Mutating a nanobody against archaeal Rpo4

The target is the archaeal DNA-directed RNA polymerase subunit Rpo4: MEEEYVSLAEMKGLLEKEKAARGELNQEQQYSLGHASTFAKIDPAKVPALVKELMAIPMMSPFNAAKIADLQPTHLDDVRAIFAKERFSLPKEDAEKVLEIVRNHQ

The starting nanobody, numbered sequentially along its chain: QVQLQESGGGLVQAGGSLRLSCKASGITGIILLSTWYRQAPGKERELVALIFQNGTIYTVDSVKGRFTISRDNVQNTVYLEMNNLKPEDTAVYYCNAILGDVLEEYWGQGTQVTVSS

The predicted pose of the binder on its target:
């Protein structure tokens, strides 16, 4: 039996439209968006500029900058999950900068 | 002073292979990101592949499966293994490095790759 594939980029787009329409996502929708964002891929040509901007943020590491490029977070919870195993918490202001930087390199 | 030196370019028949090398010298910090770009005659420079300090690799779709980027941290050398070459791969290939501590970008002088049919 053939399985029908819904791309993670398609799923991400659908959840982002719902968030825009309602102003917020519930917990299950936030989890689904995080998963879809995890598998969406950046245009490789944008990665160098994205990384340069991310590395200007205090506490940013090459490892986390690479994860951000891979995962393309769209919500604060996504950014916090990327830093969850660190011994520090990324300040909310800096997490918001990450989202802005990612958005500007779509 | 940081310097990048490409080598390994040349003339090759379609279907052939080449391995480009980018040796970095004068490094006083950690290379955050190494990138191969190419520029064909009359076209804009385009990214081909990149590798992060942590080993994560991105490759553009047009060369995926044919080109492989890799790194030797002992020799401070980044490679681009190019297989099943096509005439459209003809270009000057440039390596680029971004150093993590100063976020400065460095370029090599380029190496010509010519693929004949």
């Amino acid at each position: 039996m053939e399985e029908e594939y819904v791309s993670l980029a398609e799923m991400k787009g659908l959840l982002e439209k719902e968030k825009a329409a309602r102003g917020e996502l519930n917990q299950e929708q936030q989890y689904s968006l995080g998963h879809a964002s995890t598998f969406a891929k950046i245009d490789p040509a944008k990665v160098p500029a994205l990384v340069k901007e991310l590395m200007a943020i205090p506490m940013m590491s090459p490892f986390n900058a690479a994860k951000i490029a891979d995962l393309q977070p769209t919500h604060l919870d996504d950014v916090r999950a990327i830093f969850a195993k660190e011994r520090f918490s990324l300040p909310k202001e800096d997490a918001e900068k990450v989202l802005e930087i990612v958005r500007n390199h779509q | 002073q940081v310097q990048l030196q490409e080598s390994g370019g040349g003339l090759v028949q379609a279907g052939g292979s080449l391995r480009l090398s980018c040796k970095a010298s004068g490094i006083t910090g950690i290379i955050l990101l190494s990138t191969w770009y190419r520029q064909a005659p009359g076209k804009e420079r385009e990214l081909v592949a990149l590798i992060f300090q942590n080993g994560t690799i991105y490759t553009v779709d047009s060369v995926k499966g044919r080109f492989t980027i890799s790194r030797d941290n002992v020799q401070n050398t980044v490679y681009l293994e190019m297989n099943n070459l096509k005439p459209e791969d003809t270009a000057v290939y440039y390596c680029n490095a971004i150093l993590g501590d100063v976020l400065e970008e460095y370029w090599g002088q380029g190496t010509q790759v010519t693929v004949s049919s």

However plausible they seem, the structures and binding effects described here are predictions, not measurements.

Trial 1. L32D puts an acid in place of a CDR1 leucine, whose contacts are unknown because the starting nanobody cannot be placed reliably on the target. Is predicted binding up, down or flat? Result: Down. The variant has no reliable placement either, so contacts cannot explain the drop. The starting design remains the parent, the best design so far.

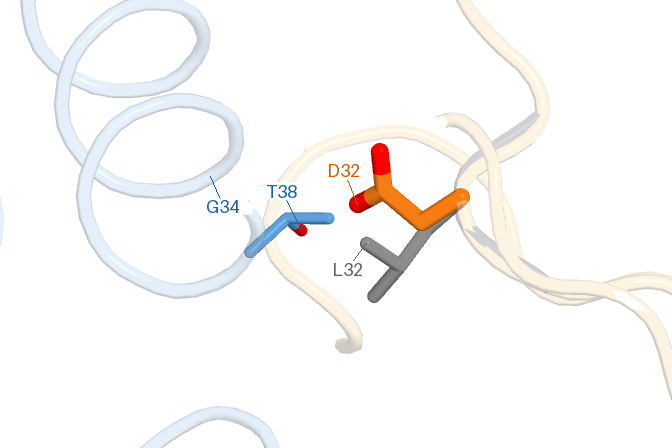
L32D near target G34 and T38, with the old binder laid onto the new pose, the old side chain gray, the new one orange and target residues blue. These views use one predicted model apiece and draw its polar contacts as dashes; a bond that most other predictions lack is treated as absent in the text.

Trial 2. F52L exchanges a CDR2 phenylalanine, also without known contacts, for leucine. Is this a neutral change for predicted binding? Result: No, it is highly beneficial, and the variant becomes the parent. The nanobody now settles into a defined position, with its L52 against target V47 and A66. Leucine probably fits this small hydrophobic patch better than a rigid ring does.

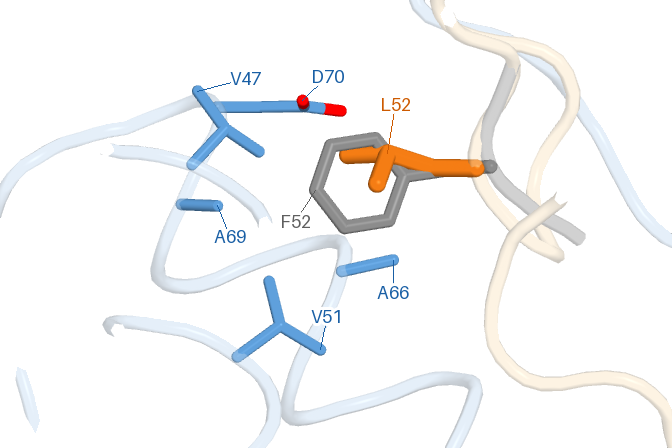
F52L near target V47, V51 and A66, with the old binder laid onto the new pose.

Trial 3. Y58R replaces a CDR2 tyrosine that lies against target I42, P44 and V47. May I ask whether this is bad news for predicted binding? Result: Neither good nor bad, so the parent stays. Arginine touches target K41 and P44 and forms a salt bridge with D70, which may compensate for the lost hydrophobic contacts.

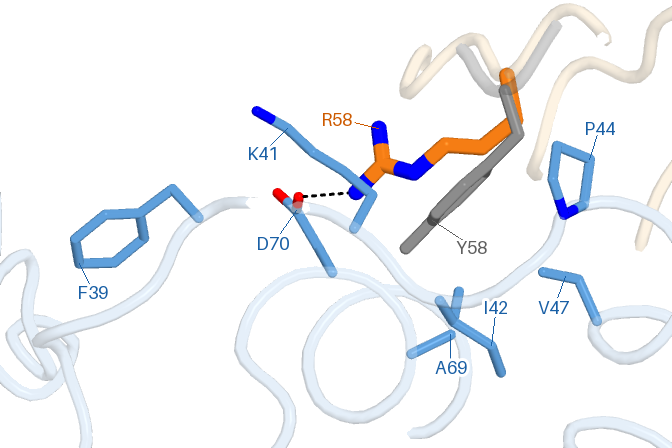
Y58R among target K41, I42, P44, V47 and D70.

Trial 4. L33F enlarges a CDR1 leucine that rests on target P48. Would it disrupt modelled binding? Result: Yes, severely, and L33 is retained. The nanobody no longer finds a convincing position, perhaps because the space beside that proline cannot hold a ring.

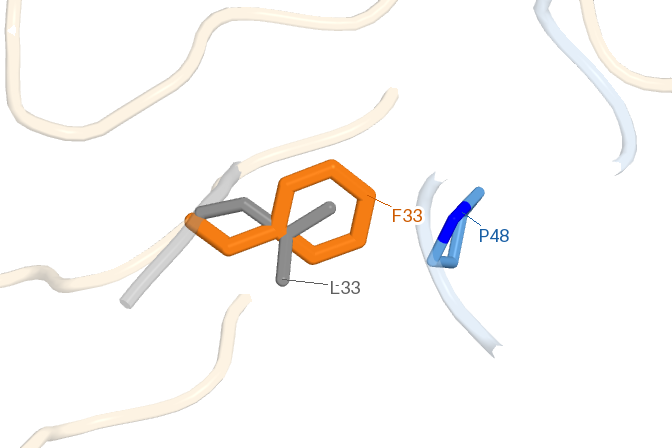
L33F beside target P48, with the variant laid onto the parent's pose.

Trial 5. N54F puts an aromatic ring where a CDR2 asparagine touches target F63 and A66. Is the binder predicted to be stickier? Result: No, less sticky, so N54 stays. The ring keeps both contacts and adds target Y5 and K67. However, binder L52 slips from target V47 and A66 to A69 and D70, and binder L50 loses target P48. The extra bulk seems to unsettle its neighbors.

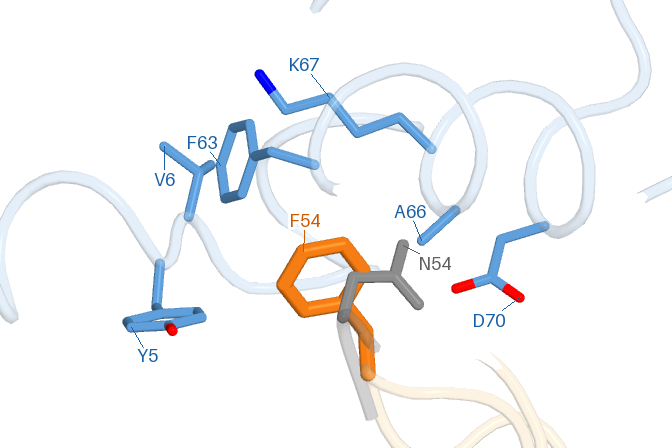
N54F near target Y5, F63, A66 and K67.

Trial 6. L103I moves the branch point of a CDR3 side chain that contacts target M55. How would you rate its effect on predicted binding? Result: Neutral, most likely, and the parent is unchanged. Isoleucine reaches target K52 as well as M55, but the binder shifts and its L52 loses target V47. The gain and loss may cancel.

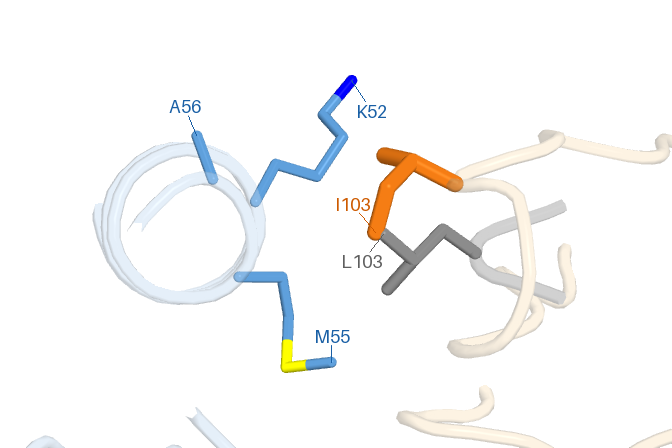
L103I beside target K52, M55 and A56.

Trial 7. L103E replaces the same leucine, next to target M55, with glutamate. Does computed binding go up, go down or stay flat? Result: Far down, so L103 remains. No dependable complex emerges. Although target K52 offers a positive charge nearby, this position appears to need a hydrophobic side chain, as both leucine and isoleucine provide.

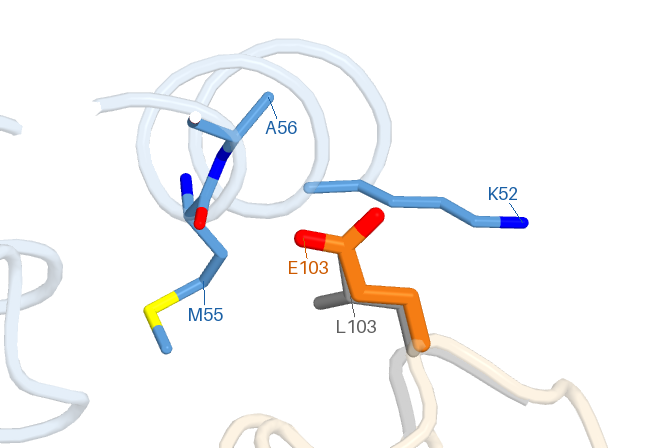
L103E near target K52 and M55, with the variant laid onto the parent's pose.

Trial 8. L32F introduces a ring where the parent's CDR1 leucine nestles among target V51, M55 and P62. Is the change neutral as far as predicted binding goes? Result: No, it is detrimental, and it is dropped. Phenylalanine touches the same residues, but binder L52 loses target V47, suggesting that added bulk here disturbs the fit of CDR2.

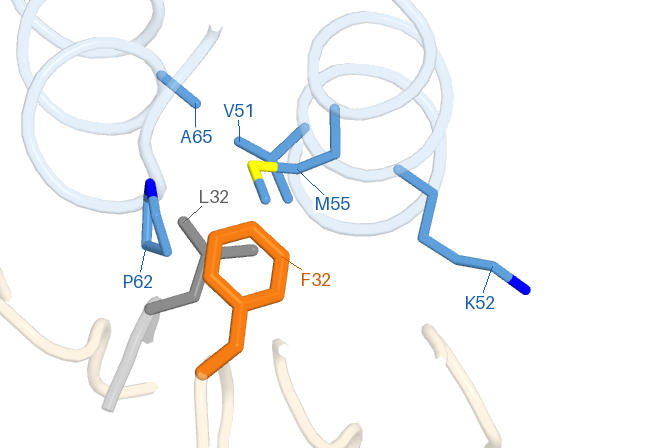
L32F among target V51, M55 and P62.

Trial 9. N54Y substitutes tyrosine for the asparagine beside target F63 and A66. Is that bad news for modelled binding? Result: Yes, very bad news, and the parent stands. The binder's placement becomes uncertain. As with phenylalanine, a large ring may crowd this site, and the hydroxyl lengthens it further.

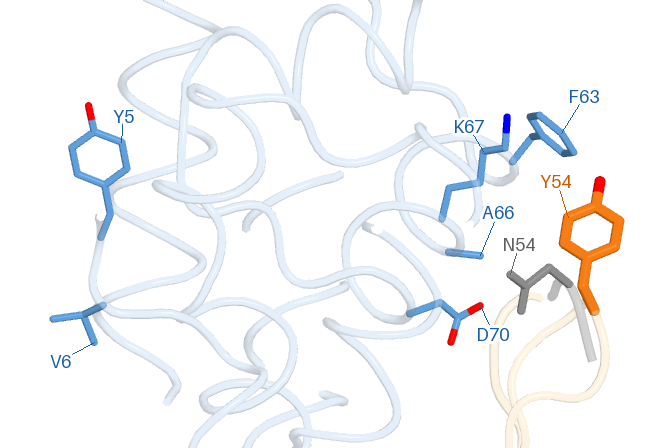
N54Y near target Y5, F63, A66 and D70.

Trial 10. L52T puts a smaller, more polar residue in place of the leucine touching target V47 and A66. Should we expect a stickier binder? Result: No, it is predicted to be less sticky, so L52 stays. Threonine keeps only target A66, and the binder shifts, its Y58 gaining a hydrogen bond to the backbone of target D70. Threonine is probably too short to cover the hydrophobic patch.

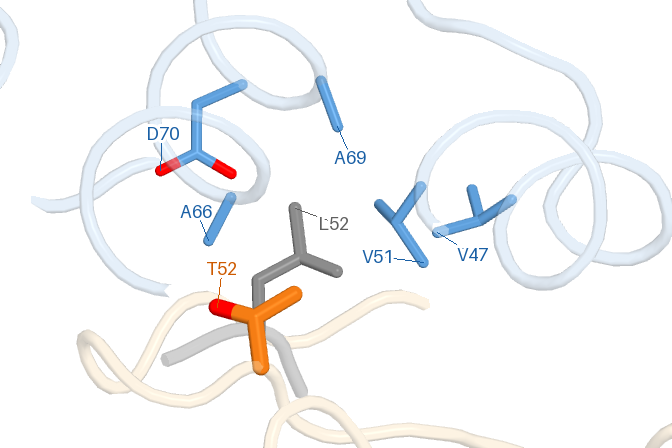
L52T near target V47, A66 and D70.

Trial 11. N54K brings a long, positively charged side chain to the asparagine's place against target F63 and A66. Would it disrupt predicted binding? Result: Yes, badly, and N54 is kept. The complex is no longer well defined. Lysine may be repelled by nearby target K67, though size is the simpler explanation, since both aromatic replacements also fare poorly.

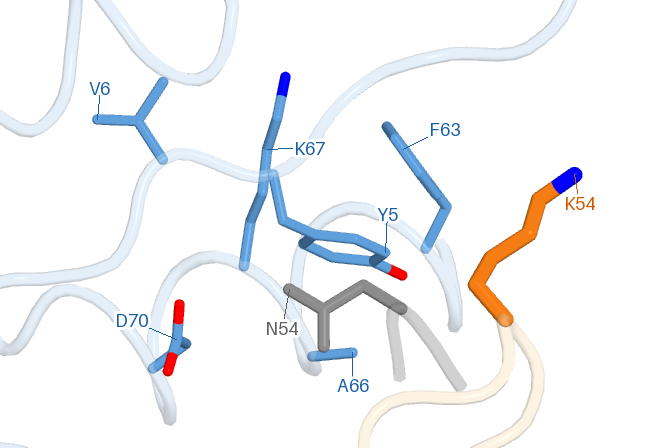
N54K near target F63, A66, K67 and D70.

Trial 12. G100A adds a methyl group to a CDR3 glycine that only grazes target M55. How does it rate for predicted binding? Result: Strongly beneficial, most likely, and the parent becomes F52L+G100A. Alanine lightly brushes target M55 and P62, while binder Y58 gains a hydrogen bond to the backbone of target D70. These modest changes hardly explain so large a gain. Alanine may also steady the loop, because it allows less backbone freedom than glycine.

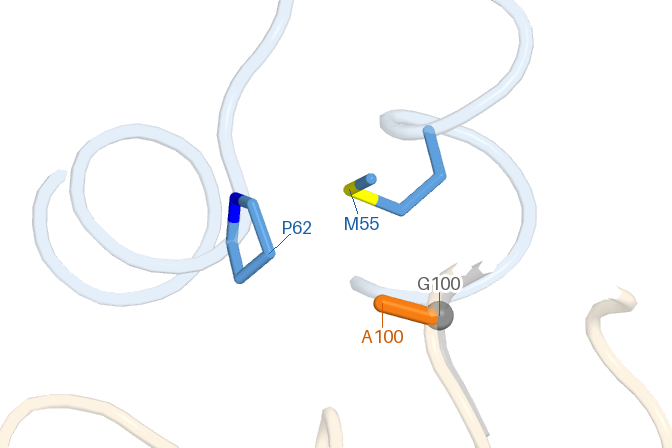
G100A beside target M55 and P62, with the old binder laid onto the new pose.

Trial 13. L32I reshapes the CDR1 leucine, which now contacts target V51, K52, M55 and P62. Is modelled binding up, down or flat? Result: Sharply down, so L32 stays. Isoleucine holds only target M55 and P62. Binder L33 picks up target V51, but binder L52 loses target V47 and binder Y58 loses its hydrogen bond. Hydrophobicity alone seems insufficient here, as branching closer to the backbone changes where the side chain reaches.

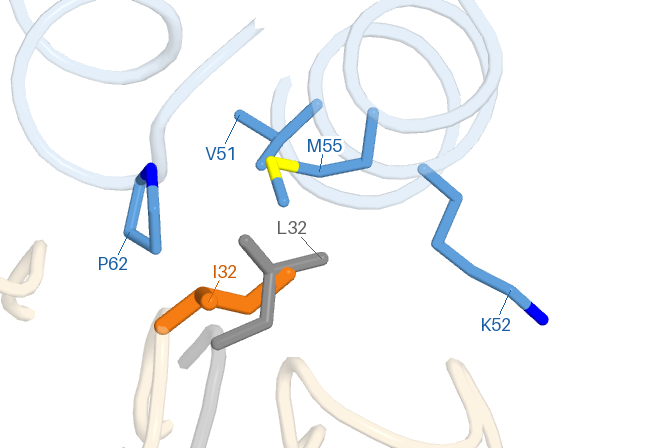
L32I among target V51, K52, M55 and P62.

Trial 14. L50V shortens a CDR2 leucine lying against target V47 and P48. Is this neutral for computed binding? Result: Yes, about neutral, and it is not carried forward. Valine keeps only target P48, but binder L33 and framework L47 gain contacts with target V51 and A45, respectively, which may make up the difference.

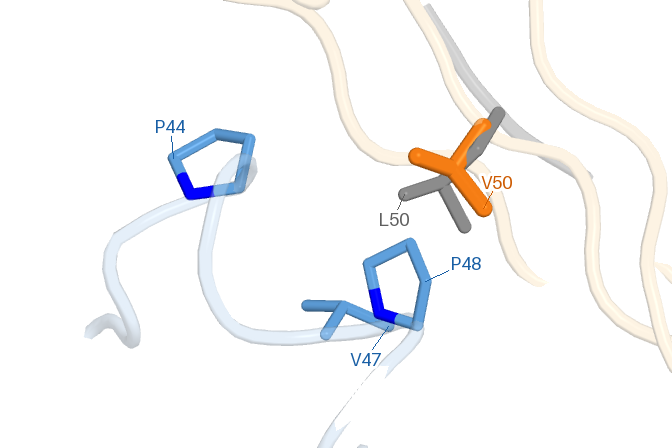
L50V near target P44, V47 and P48.

Trial 15. L52F restores the original phenylalanine where leucine meets target V47 and A66. Might this be bad news for predicted binding? Result: Yes, very bad, and leucine remains. The ring keeps both partners and adds target A69, and binder Y58 gains a hydrogen bond to target D70. Yet binder I30, N54 and Y58 lose target P62, A66 and V47, respectively. The ring apparently makes room for itself at the expense of the wider interface.

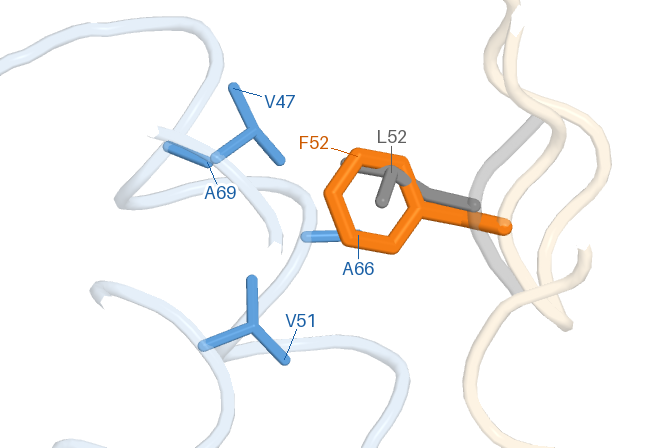
L52F among target V47, V51, A66 and A69.

Trial 16. L52M trades that same leucine, against target V47 and A66, for an unbranched, flexible side chain. Does it make the modelled binder stickier? Result: No, less sticky, so the parent holds. Methionine contacts target A66 and A69 but misses V47. Binder I30 and T56 lose target P62 and D70, despite gains elsewhere that include a salt bridge from binder E105 to target K52. Leucine's compact, branched shape again looks the better fit.

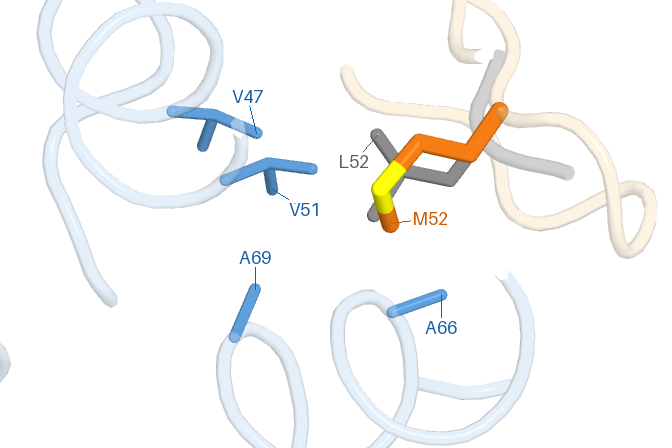
L52M among target V47, V51, A66 and A69.

Trial 17. L32F is now made in the parent carrying G100A, where the leucine touches target V51, K52, M55 and P62. Would it disrupt predicted binding in this setting? Result: Yes, greatly, and L32 is retained. The ring keeps all of these but K52, while binder I30 loses target P62 and binder L52 loses target V47. The CDR3 mutation does not appear to make room for more bulk here.

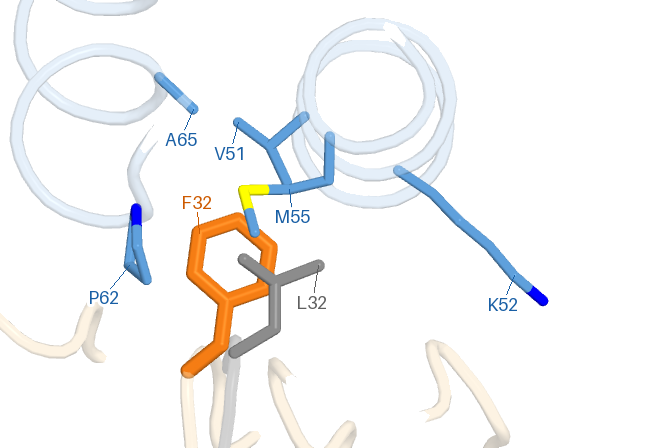
L32F near target V51, K52, M55 and P62.

Trial 18. Q53V replaces a polar CDR2 glutamine that leans on target P62 with valine. How would you rate it for predicted binding? Result: Beneficial, most likely, and it joins the parent. Valine contacts target P62 and F63, and binder A100 sits more closely against target P62, although binder Y58 loses its hydrogen bond to the backbone of target D70. A compact nonpolar side chain probably suits the proline and phenylalanine rings better than a flexible amide.

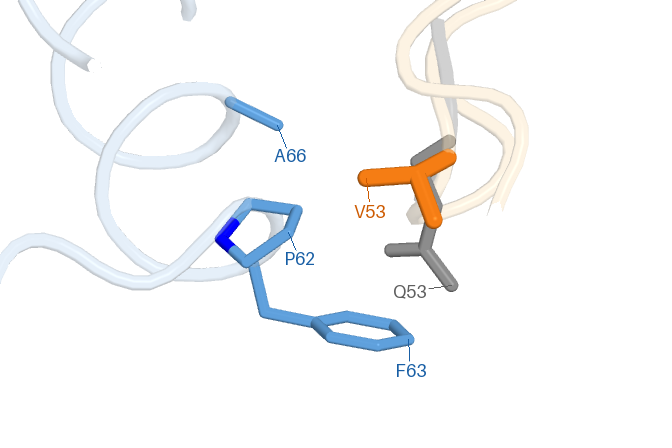
Q53V beside target P62, F63 and A66.

The best design overall is F52L+Q53V+G100A, predicted to bind far better than the start: QVQLQESGGGLVQAGGSLRLSCKASGITGIILLSTWYRQAPGKERELVALILVNGTIYTVDSVKGRFTISRDNVQNTVYLEMNNLKPEDTAVYYCNAILADVLEEYWGQGTQVTVSS

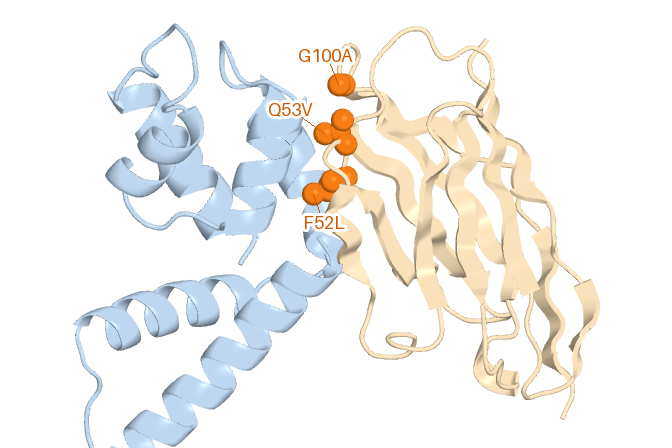
The whole final complex, with the target pale blue, the binder pale orange and the side chains of F52L+Q53V+G100A as orange spheres.

The predictions favor a binder that covers Rpo4's largely hydrophobic helical surface with closely fitting aliphatic side chains. Binder L32 sits against target V51, M55 and P62, and binder L52 against target V47 and A66. At both positions, leucine outperforms every alternative tried. Around target P62, the favored binder residues are valine at 53 and alanine at 100. Binder position 33 prefers leucine to phenylalanine, while 50 accepts leucine or valine and 103 accepts leucine or isoleucine.

Polar contacts border this patch in the final model. Binder N54 and T56 form hydrogen bonds with target D70, and binder E105 and the backbone of L103 engage target K52. Binder Y58 covers target I42, P44 and V47 and bonds to the backbone of A69, though arginine does about as well in an earlier parent.

The predictions argue against aromatic rings at binder positions 32, 33, 52 and 54, acids at 32 and 103, and lysine at 54. Even conservative swaps such as L32I and L52M carry a cost. A new contact is no guarantee of better predicted binding, especially when neighboring residues lose theirs.